# Mutating a nanobody against an Enterobacterales DUF2594 domain-containing protein

The target is a DUF2594 domain-containing protein from Enterobacterales.

Target sequence: MNHVEFPTEKKPESLAREVTCLKMMITCILQSMSQVDAGKAILNMERYLSSLENTADSEVFISTLKQIKAGYLQ

Starting nanobody, numbered sequentially along the chain: QVQLQESGGGLVQAGGSLRLSCATSTHIFSIYAMAWFRQAPGKEREFVAVLLPKFNVTDYANSVKNRFTISRDNAKNTVYLQMNSLKPEDTAVYYCAANTDPTALITDEDKYNWGQGTQVTVSS

Co-folded model of the target and the binder:
Amino acid sequence: MNHVEFPTEKKPESLAREVTCLKMMITCILQSMSQVDAGKAILNMERYLSSLENTADSEVFISTLKQIKAGYLQ
Amino acid sequence: QVQLQESGGGLVQAGGSLRLSCATSTHIFSIYAMAWFRQAPGKEREFVAVLLPKFNVTDYANSVKNRFTISRDNAKNTVYLQMNSLKPEDTAVYYCAANTDPTALITDEDKYNWGQGTQVTVSS
């Protein structure tokens, strides 16, 4: 199967913009789902994060989920 | 700030049923997560069940799945835990808890407002 290649720039500023866009896209996807399905997706991610060891990476993951939840619940 | 009052605990024979109630001081839809936890003597408090009211989603610890059911009555601002097929290992103090912060994780116990607890004792 062919893989889609994404022309991602490696500069920090460009990466930050793409991450912001992806967070907005995920928020929009959650908002277009039924409340039950969106709630299941959020709950699944929360349980995944609760299983992680406490690391710098896990702190970033938790912060990211909190940002998406805040955007969705606006 | 949310006040919680559990009731319905007691002594029951193994295989029996019991329904716990948790009355809240606020509308259930203003609460992000309503949960039941339990703590047996000498053990850490453990998760039992959660309800996310706005999503109408529930989840359970594996040890109680298919035996316990969390539900609610919005008009009475009350959450219930129906406990069926009770076992001696279900003996614990059961706590109702509410988290009103939608950005907090459901596992962030420090973000919950806690009830006083109700004792459930299951004898063999």

All structures and outcomes here are model predictions, and none has been checked by experiment.

## Trial 1: Tyr32 to Phe, Asp59 to Asn and Leu105 to Pro

Mutating the binder's Tyr32 to Phe, Asp59 to Asn and Leu105 to Pro is predicted to be harmful. CDR1 loses a hydroxyl, CDR2 a negative charge and CDR3 some backbone flexibility. Neither this variant nor the starting design docks reliably, so there are no contacts to compare. The starting design remains the parent, meaning the best design so far.

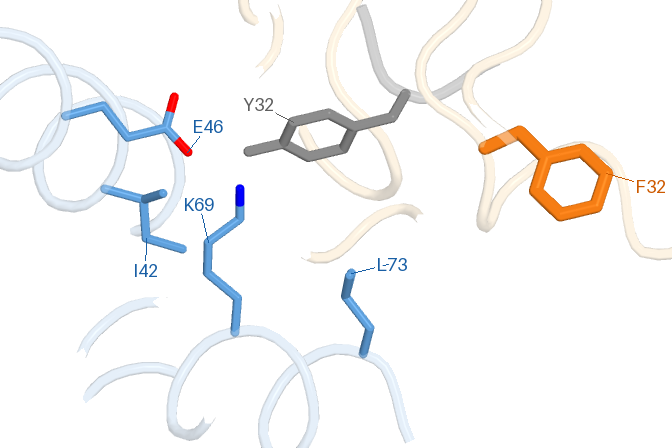
Tyr32 to Phe, with the old side chain in gray, the new one in orange, and target Ile42, Glu46, Lys69 and Leu73 in blue. Each close-up shows one of several predicted models, with close polar atoms joined by dashes; the description keeps to bonds found in a majority of the models.

## Trial 2: Pro102 to Phe

Pro102 to Phe, in CDR3, is superior by the score. The nanobody now settles into a defined position, with Phe102 against target Leu73. The gain may come from covering that hydrophobic side chain with an aromatic ring, from freeing the loop of proline's constraint, or both. This variant becomes the parent.

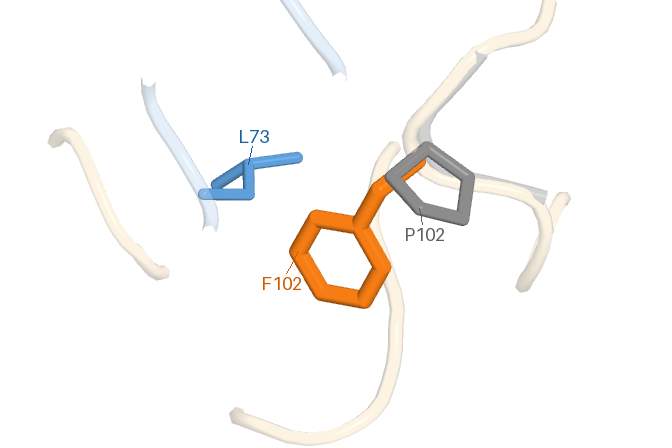
Pro102 to Phe, shown with target Leu73.

## Trial 3: Lys54 to Ile

In CDR2, Lys54 to Ile is predicted to be harmless, leaving the design about level with the parent. Both side chains rest against target Leu73. Lysine's methylene groups probably already supply the nonpolar surface that isoleucine offers. The parent keeps Lys54.

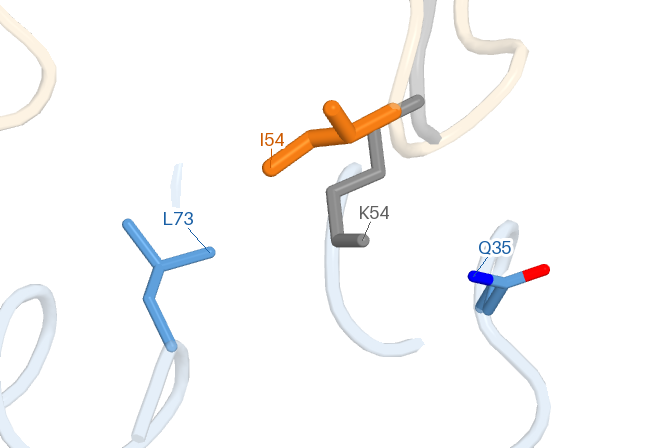
Lys54 to Ile, shown with target Gln35 and Leu73.

## Trial 4: Thr103 to Phe, Leu105 to Thr and Thr107 to Val

Together, the CDR3 mutations Thr103 to Phe, Leu105 to Thr and Thr107 to Val are predicted to be helpful. Where Thr103 touches only target Ala70, the larger Phe103 also covers Leu73. Position 105 stays against target Glu46 and trades Ile62 for Lys66. Val107, with a methyl in place of a hydroxyl, keeps target Ser50 and adds the hydrophobic Leu49 and Ile62.

Elsewhere, binder Phe47 meets target Arg47 and binder Val50 and Leu52 close onto target Leu43, although Phe102 eases away from target Leu73. Broader nonpolar burial is a plausible explanation, but no single mutation can take the credit. All three are carried forward.

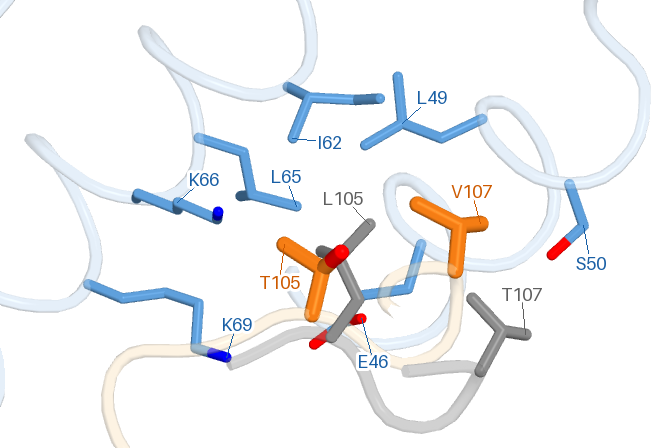
Leu105 to Thr and Thr107 to Val, with target residues including Glu46, Leu49, Ser50, Ile62 and Lys66.

## Trial 5: Ile106 to Val

Shortening Ile106 to Val in CDR3 makes the design inferior by the score. Valine keeps both the packing and the backbone hydrogen bond with target Glu46, and adds target Leu43. Binder Phe102 also gains contacts with target Lys69 and Leu73. However, binder Val57 loses target Leu43, and binder Val107 loses target Ile62. With gains and losses mixed, the contacts give no clear reason for the decline. Ile106 stays.

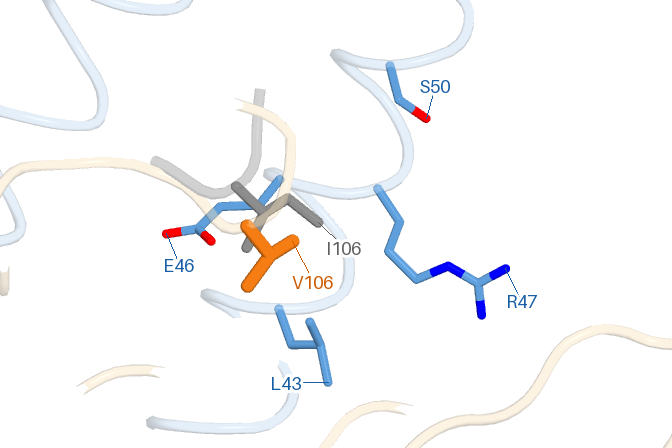
Ile106 to Val, shown with target Leu43, Glu46, Arg47 and Ser50.

## Trial 6: Ala104 to Asp

Ala104 to Asp, also in CDR3, is predicted to be harmless but brings no real gain. Either residue hydrogen-bonds to target Lys69 through its backbone, and the new carboxylate forms no salt bridge. Binder Phe102 engages target Ile42 and Lys69, while binder Tyr32 and Lys54 lose packing, so the shifts may cancel out. The parent is unchanged.

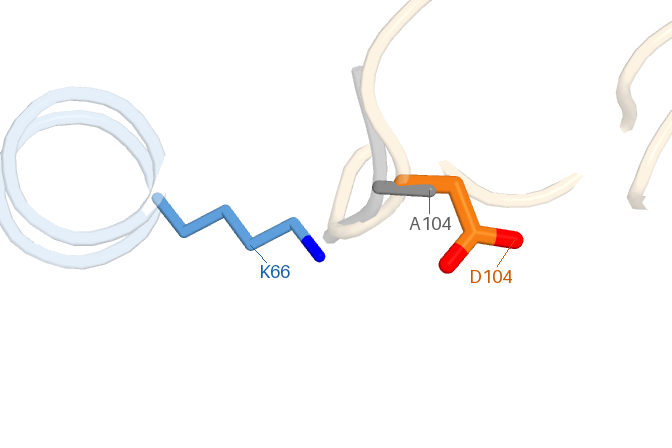
Ala104 to Asp, shown with target Lys66.

## Trial 7: Phe55 to Leu, Phe102 to Gly and Ile106 to Thr

Combining Phe55 to Leu, Phe102 to Gly and Ile106 to Thr is predicted to be very harmful, and the nanobody can no longer be placed reliably. In the parent, Phe55 of CDR2 spans target Gln35, Gly39, Ile42 and Tyr72. A helical glycine leaves room for a flat ring, which leucine may fill poorly. In CDR3, Gly102 could loosen the loop, and Thr106 makes a packing position more polar. These effects cannot be separated, and the set is dropped.

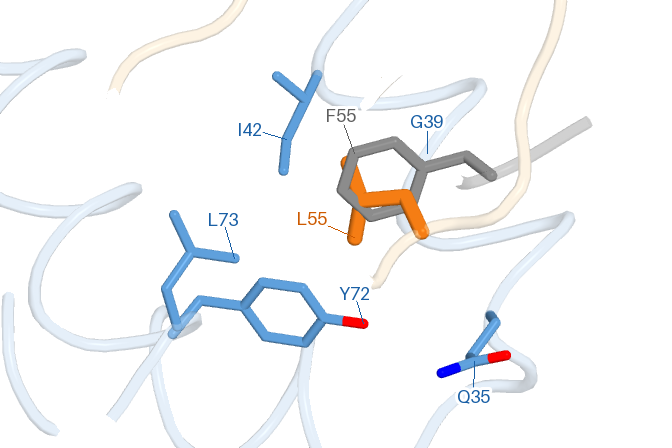
Phe55 to Leu, shown with target Gln35, Gly39, Ile42, Tyr72 and Leu73.

## Trial 8: Tyr32 to Phe

On its own, Tyr32 to Phe is inferior by the score. The parent's tyrosine lies against target Glu46 and Lys69 and hydrogen-bonds to both, whereas phenylalanine retains only the packing with Lys69. Binder Lys54, Val57 and Asp59 lose contacts too, although Phe102 gains some. Because only a hydroxyl is removed, its bonding to these charged residues probably matters. Tyr32 is retained.

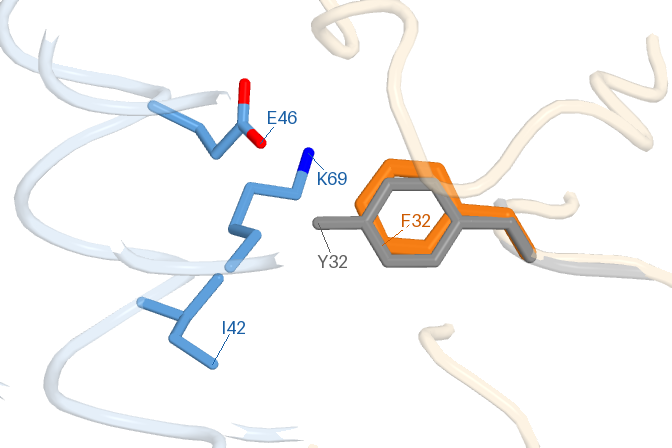
Tyr32 to Phe, shown with target Ile42, Glu46 and Lys69.

## Trial 9: Val57 to Ile, Phe102 to Leu and Ile106 to Leu

The variant with Val57 to Ile, Phe102 to Leu and Ile106 to Leu is far inferior by the score and has no dependable binding mode. The parent's Val57, in CDR2, nestles among target Val36, Gly39, Lys40 and Leu43, where an extra carbon may not fit. The other mutations remove a ring and move a branch point in CDR3. All three positions stay hydrophobic, which suggests that shape matters at one or more of them. None is kept.

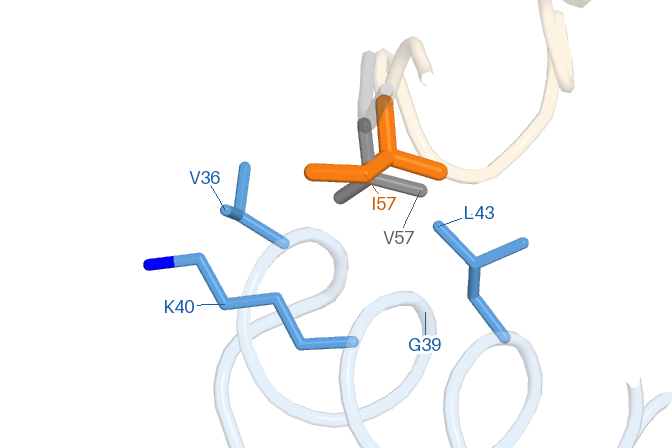
Val57 to Ile, shown with target Val36, Gly39, Lys40 and Leu43.

## Trial 10: Asn99 to Ile

Asn99 to Ile, near the base of CDR3, is predicted to be very helpful. Neither residue makes lasting contact with the target, and binder Lys54 even loses its packing against target Leu73, so the interface does not explain the gain. A branched hydrophobic residue might support the loop from within, but that is conjecture. Ile99 joins the parent.

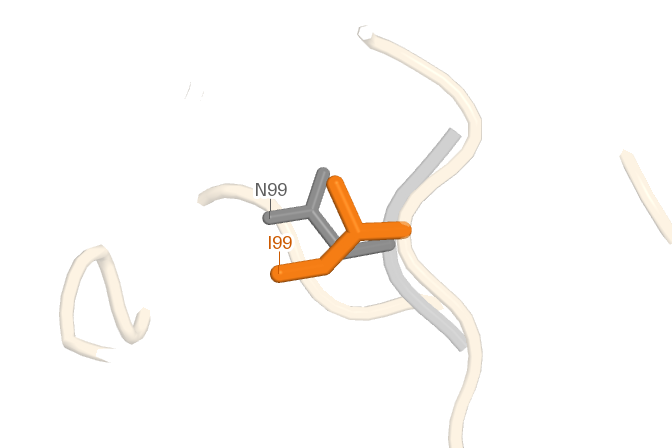
Asn99 to Ile, with no target residue near enough to draw.

## Trial 11: Ala104 to Asp

On the new parent, Ala104 to Asp is predicted to be very harmful. Ala104 makes its backbone hydrogen bond to target Lys69, while the Asp104 variant fails to dock convincingly. The same mutation is neutral in trial 6, and the two parents differ only at position 99, so the effect seems to depend on the rest of the loop. Ala104 stays.

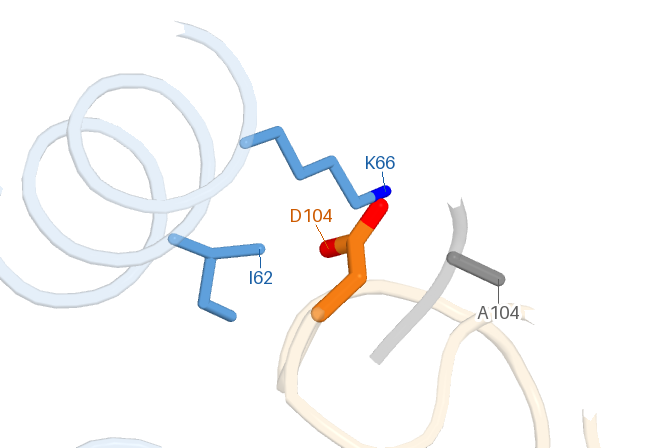
Ala104 to Asp, overlaid on the parent's pose, with target Ile62 and Lys66.

## Trial 12: Thr58 to Lys, Thr105 to Asn, Ile106 to Leu and Asp108 to Asn

Thr58 to Lys, Thr105 to Asn, Ile106 to Leu and Asp108 to Asn give a design that is far inferior by the score, with no trustworthy placement. In the parent, Asp108 forms a salt bridge with target Lys66, which neutral asparagine cannot replace. Thr58 grazes target Lys40 and Leu43, so a lysine there could meet a like charge. Thr105 and Ile106 both lean on target Glu46, and reshaping them may spoil that fit. Any of these could contribute, and all are discarded.

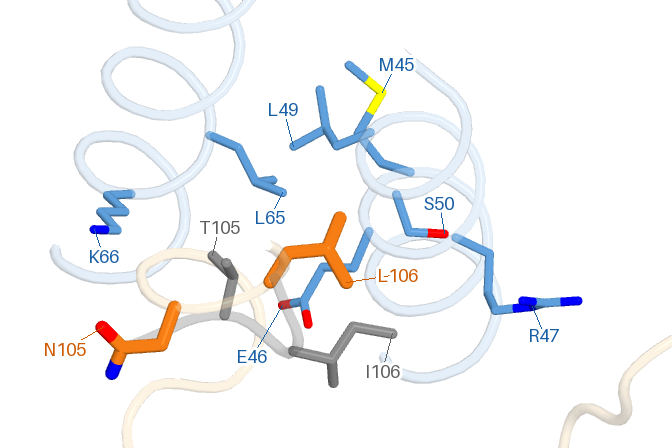
Ile106 to Leu and Thr105 to Asn, overlaid on the parent's pose, with target residues including Glu46, Arg47, Leu49 and Lys66.

## Trial 13: Asp110 to Arg

The CDR3 charge reversal Asp110 to Arg is predicted to be harmful. Neither side chain touches the target consistently, yet binder Tyr32, Phe47 and Val57 lose packing against target Lys69, Arg47 and Leu43, respectively, while binder Phe102 gains contacts. The effect is presumably indirect, through loop shape or added positive charge near a site rich in basic residues. The parent keeps Asp110.

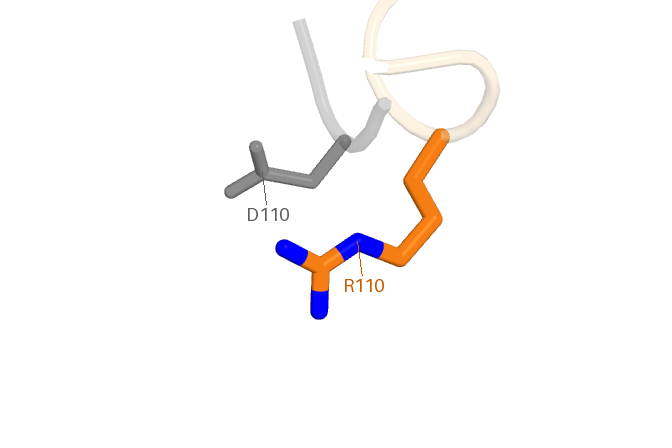
Asp110 to Arg, with no target residue within drawing range.

## Trial 14: Phe55 to His, Phe102 to Pro and Phe103 to Asp

Mutating Phe55 to His, Phe102 to Pro and Phe103 to Asp is predicted to be strongly harmful, and no well-defined complex emerges. His55 offers a more polar ring to the target patch around Ile42 and Tyr72. Pro102 reverses trial 2, and Asp103 puts a charge where phenylalanine covers target Ala70 and Leu73. Each is a plausible cause, and the parent stands.

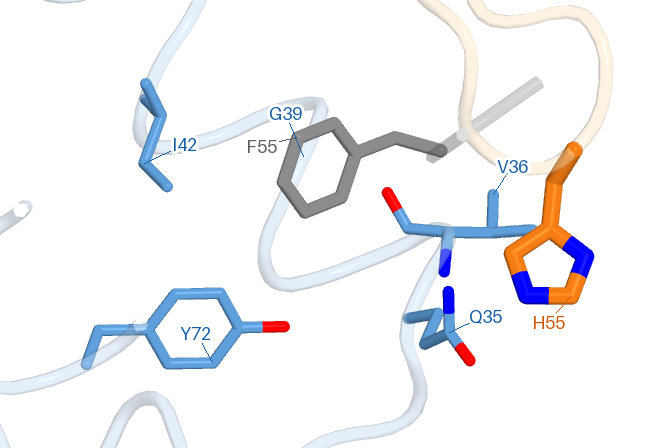
Phe55 to His, overlaid on the parent's pose, with target Gln35, Val36, Gly39, Ile42 and Tyr72.

## Trial 15: Phe29 to Ser, Thr100 to Val, Ala104 to Asp and Ile106 to Val

With Phe29 to Ser, Thr100 to Val, Ala104 to Asp and Ile106 to Val, the design is superior by the score. Positions 29 in CDR1 and 100 in CDR3 have no persistent target contact before or after. Asp104 and Val106 preserve the backbone hydrogen bonds to target Lys69 and Glu46, and packing at 106 moves from target Glu46 and Arg47 to Leu43. Binder Phe102 settles against target Ile42 and Lys69, bonding to the lysine through its backbone. Meanwhile, binder Tyr32 releases that lysine and binder Leu52 leaves target Leu43.

Asp104 alone is very harmful on this same parent, so something among the other three mutations evidently compensates, though the contacts do not reveal which. All four are carried forward.

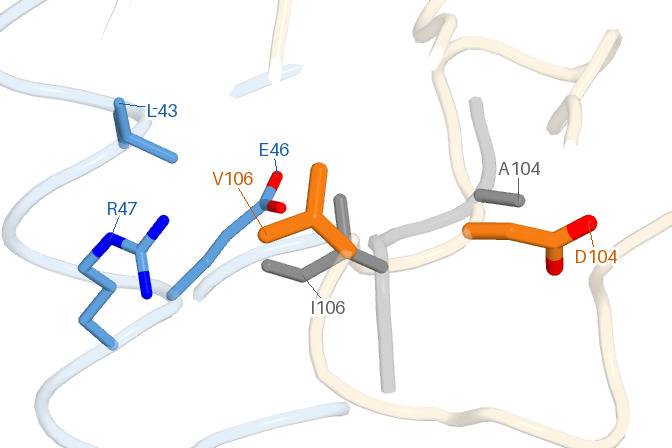
Ile106 to Val and Ala104 to Asp, shown with target Leu43, Glu46 and Arg47.

## Trial 16: Phe102 to Ala, Phe103 to Met and Val107 to Leu

Phe102 to Ala, Phe103 to Met and Val107 to Leu leave the design far inferior by the score. Ala102 keeps the backbone hydrogen bond to target Lys69 but loses the ring's packing against Ile42, Lys69 and Leu73. Met103 holds target Ala70 and gives up Lys69 and Leu73. Leu107 keeps target Leu49 and swaps Glu46 for Ser50 and Ile62, while binder Tyr32 regains target Lys69. Uncovering the patch around target Leu73 is a likely cost, though no mutation is isolated. The set is rejected.

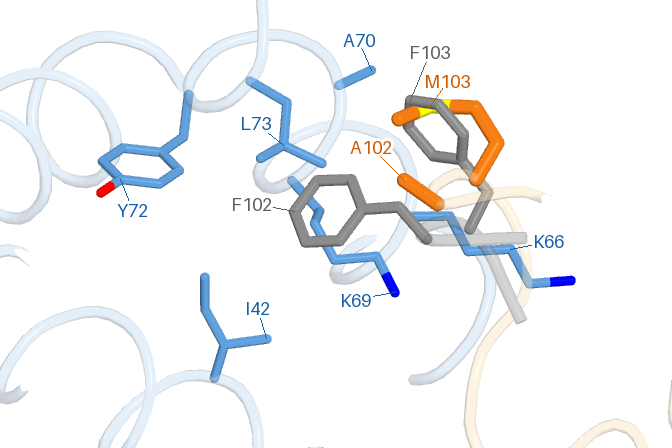
Phe103 to Met and Phe102 to Ala, with target residues including Ile42, Lys69, Ala70 and Leu73.

## The final design

The best design overall comes from trial 15 and is far superior to the start by the score, with a confidently predicted interface. Its new residues are Ser29, Ile99, Val100, Phe102, Phe103, Asp104, Thr105, Val106 and Val107.

Final sequence: QVQLQESGGGLVQAGGSLRLSCATSTHISSIYAMAWFRQAPGKEREFVAVLLPKFNVTDYANSVKNRFTISRDNAKNTVYLQMNSLKPEDTAVYYCAAIVDFFDTVVDEDKYNWGQGTQVTVSS

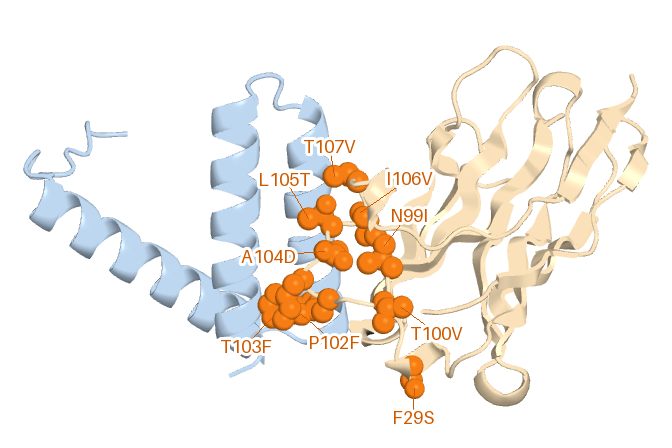
The whole final complex, with the target in pale blue, the binder in pale orange, and side chains that differ from the start as orange spheres.

## What this target wants from a binder

The predictions favor aromatic rings over the target's helical surface: binder Phe55 on target Gly39, Ile42 and Tyr72, and binder Phe102 and Phe103 around target Lys69 and Leu73. Compact branched side chains fill in the rest. Binder Val57 sits by target Val36 and Gly39, binder Val50 and Val106 on target Leu43, and binder Thr105 and Val107 along target Glu46 and Leu49. Away from the interface, isoleucine is strongly favored over asparagine at binder position 99.

The favored design also gives the target's charges partners. Target Glu46 hydrogen-bonds to binder Tyr32 and the backbone of 106, and target Lys69 to the binder backbone at 102 and 104. Target Arg47 forms a salt bridge with binder Asp59 and lies against framework Phe47.

The predictions argue against removing the binder's Tyr32 hydroxyl or putting arginine at 110. Every variant that replaces Phe55, Phe102 or Phe103, or puts leucine or threonine at 106, fares far worse, though always alongside other mutations. Asp104 and Val106 help only as part of a combination, so neither should be copied into another loop without being evaluated there.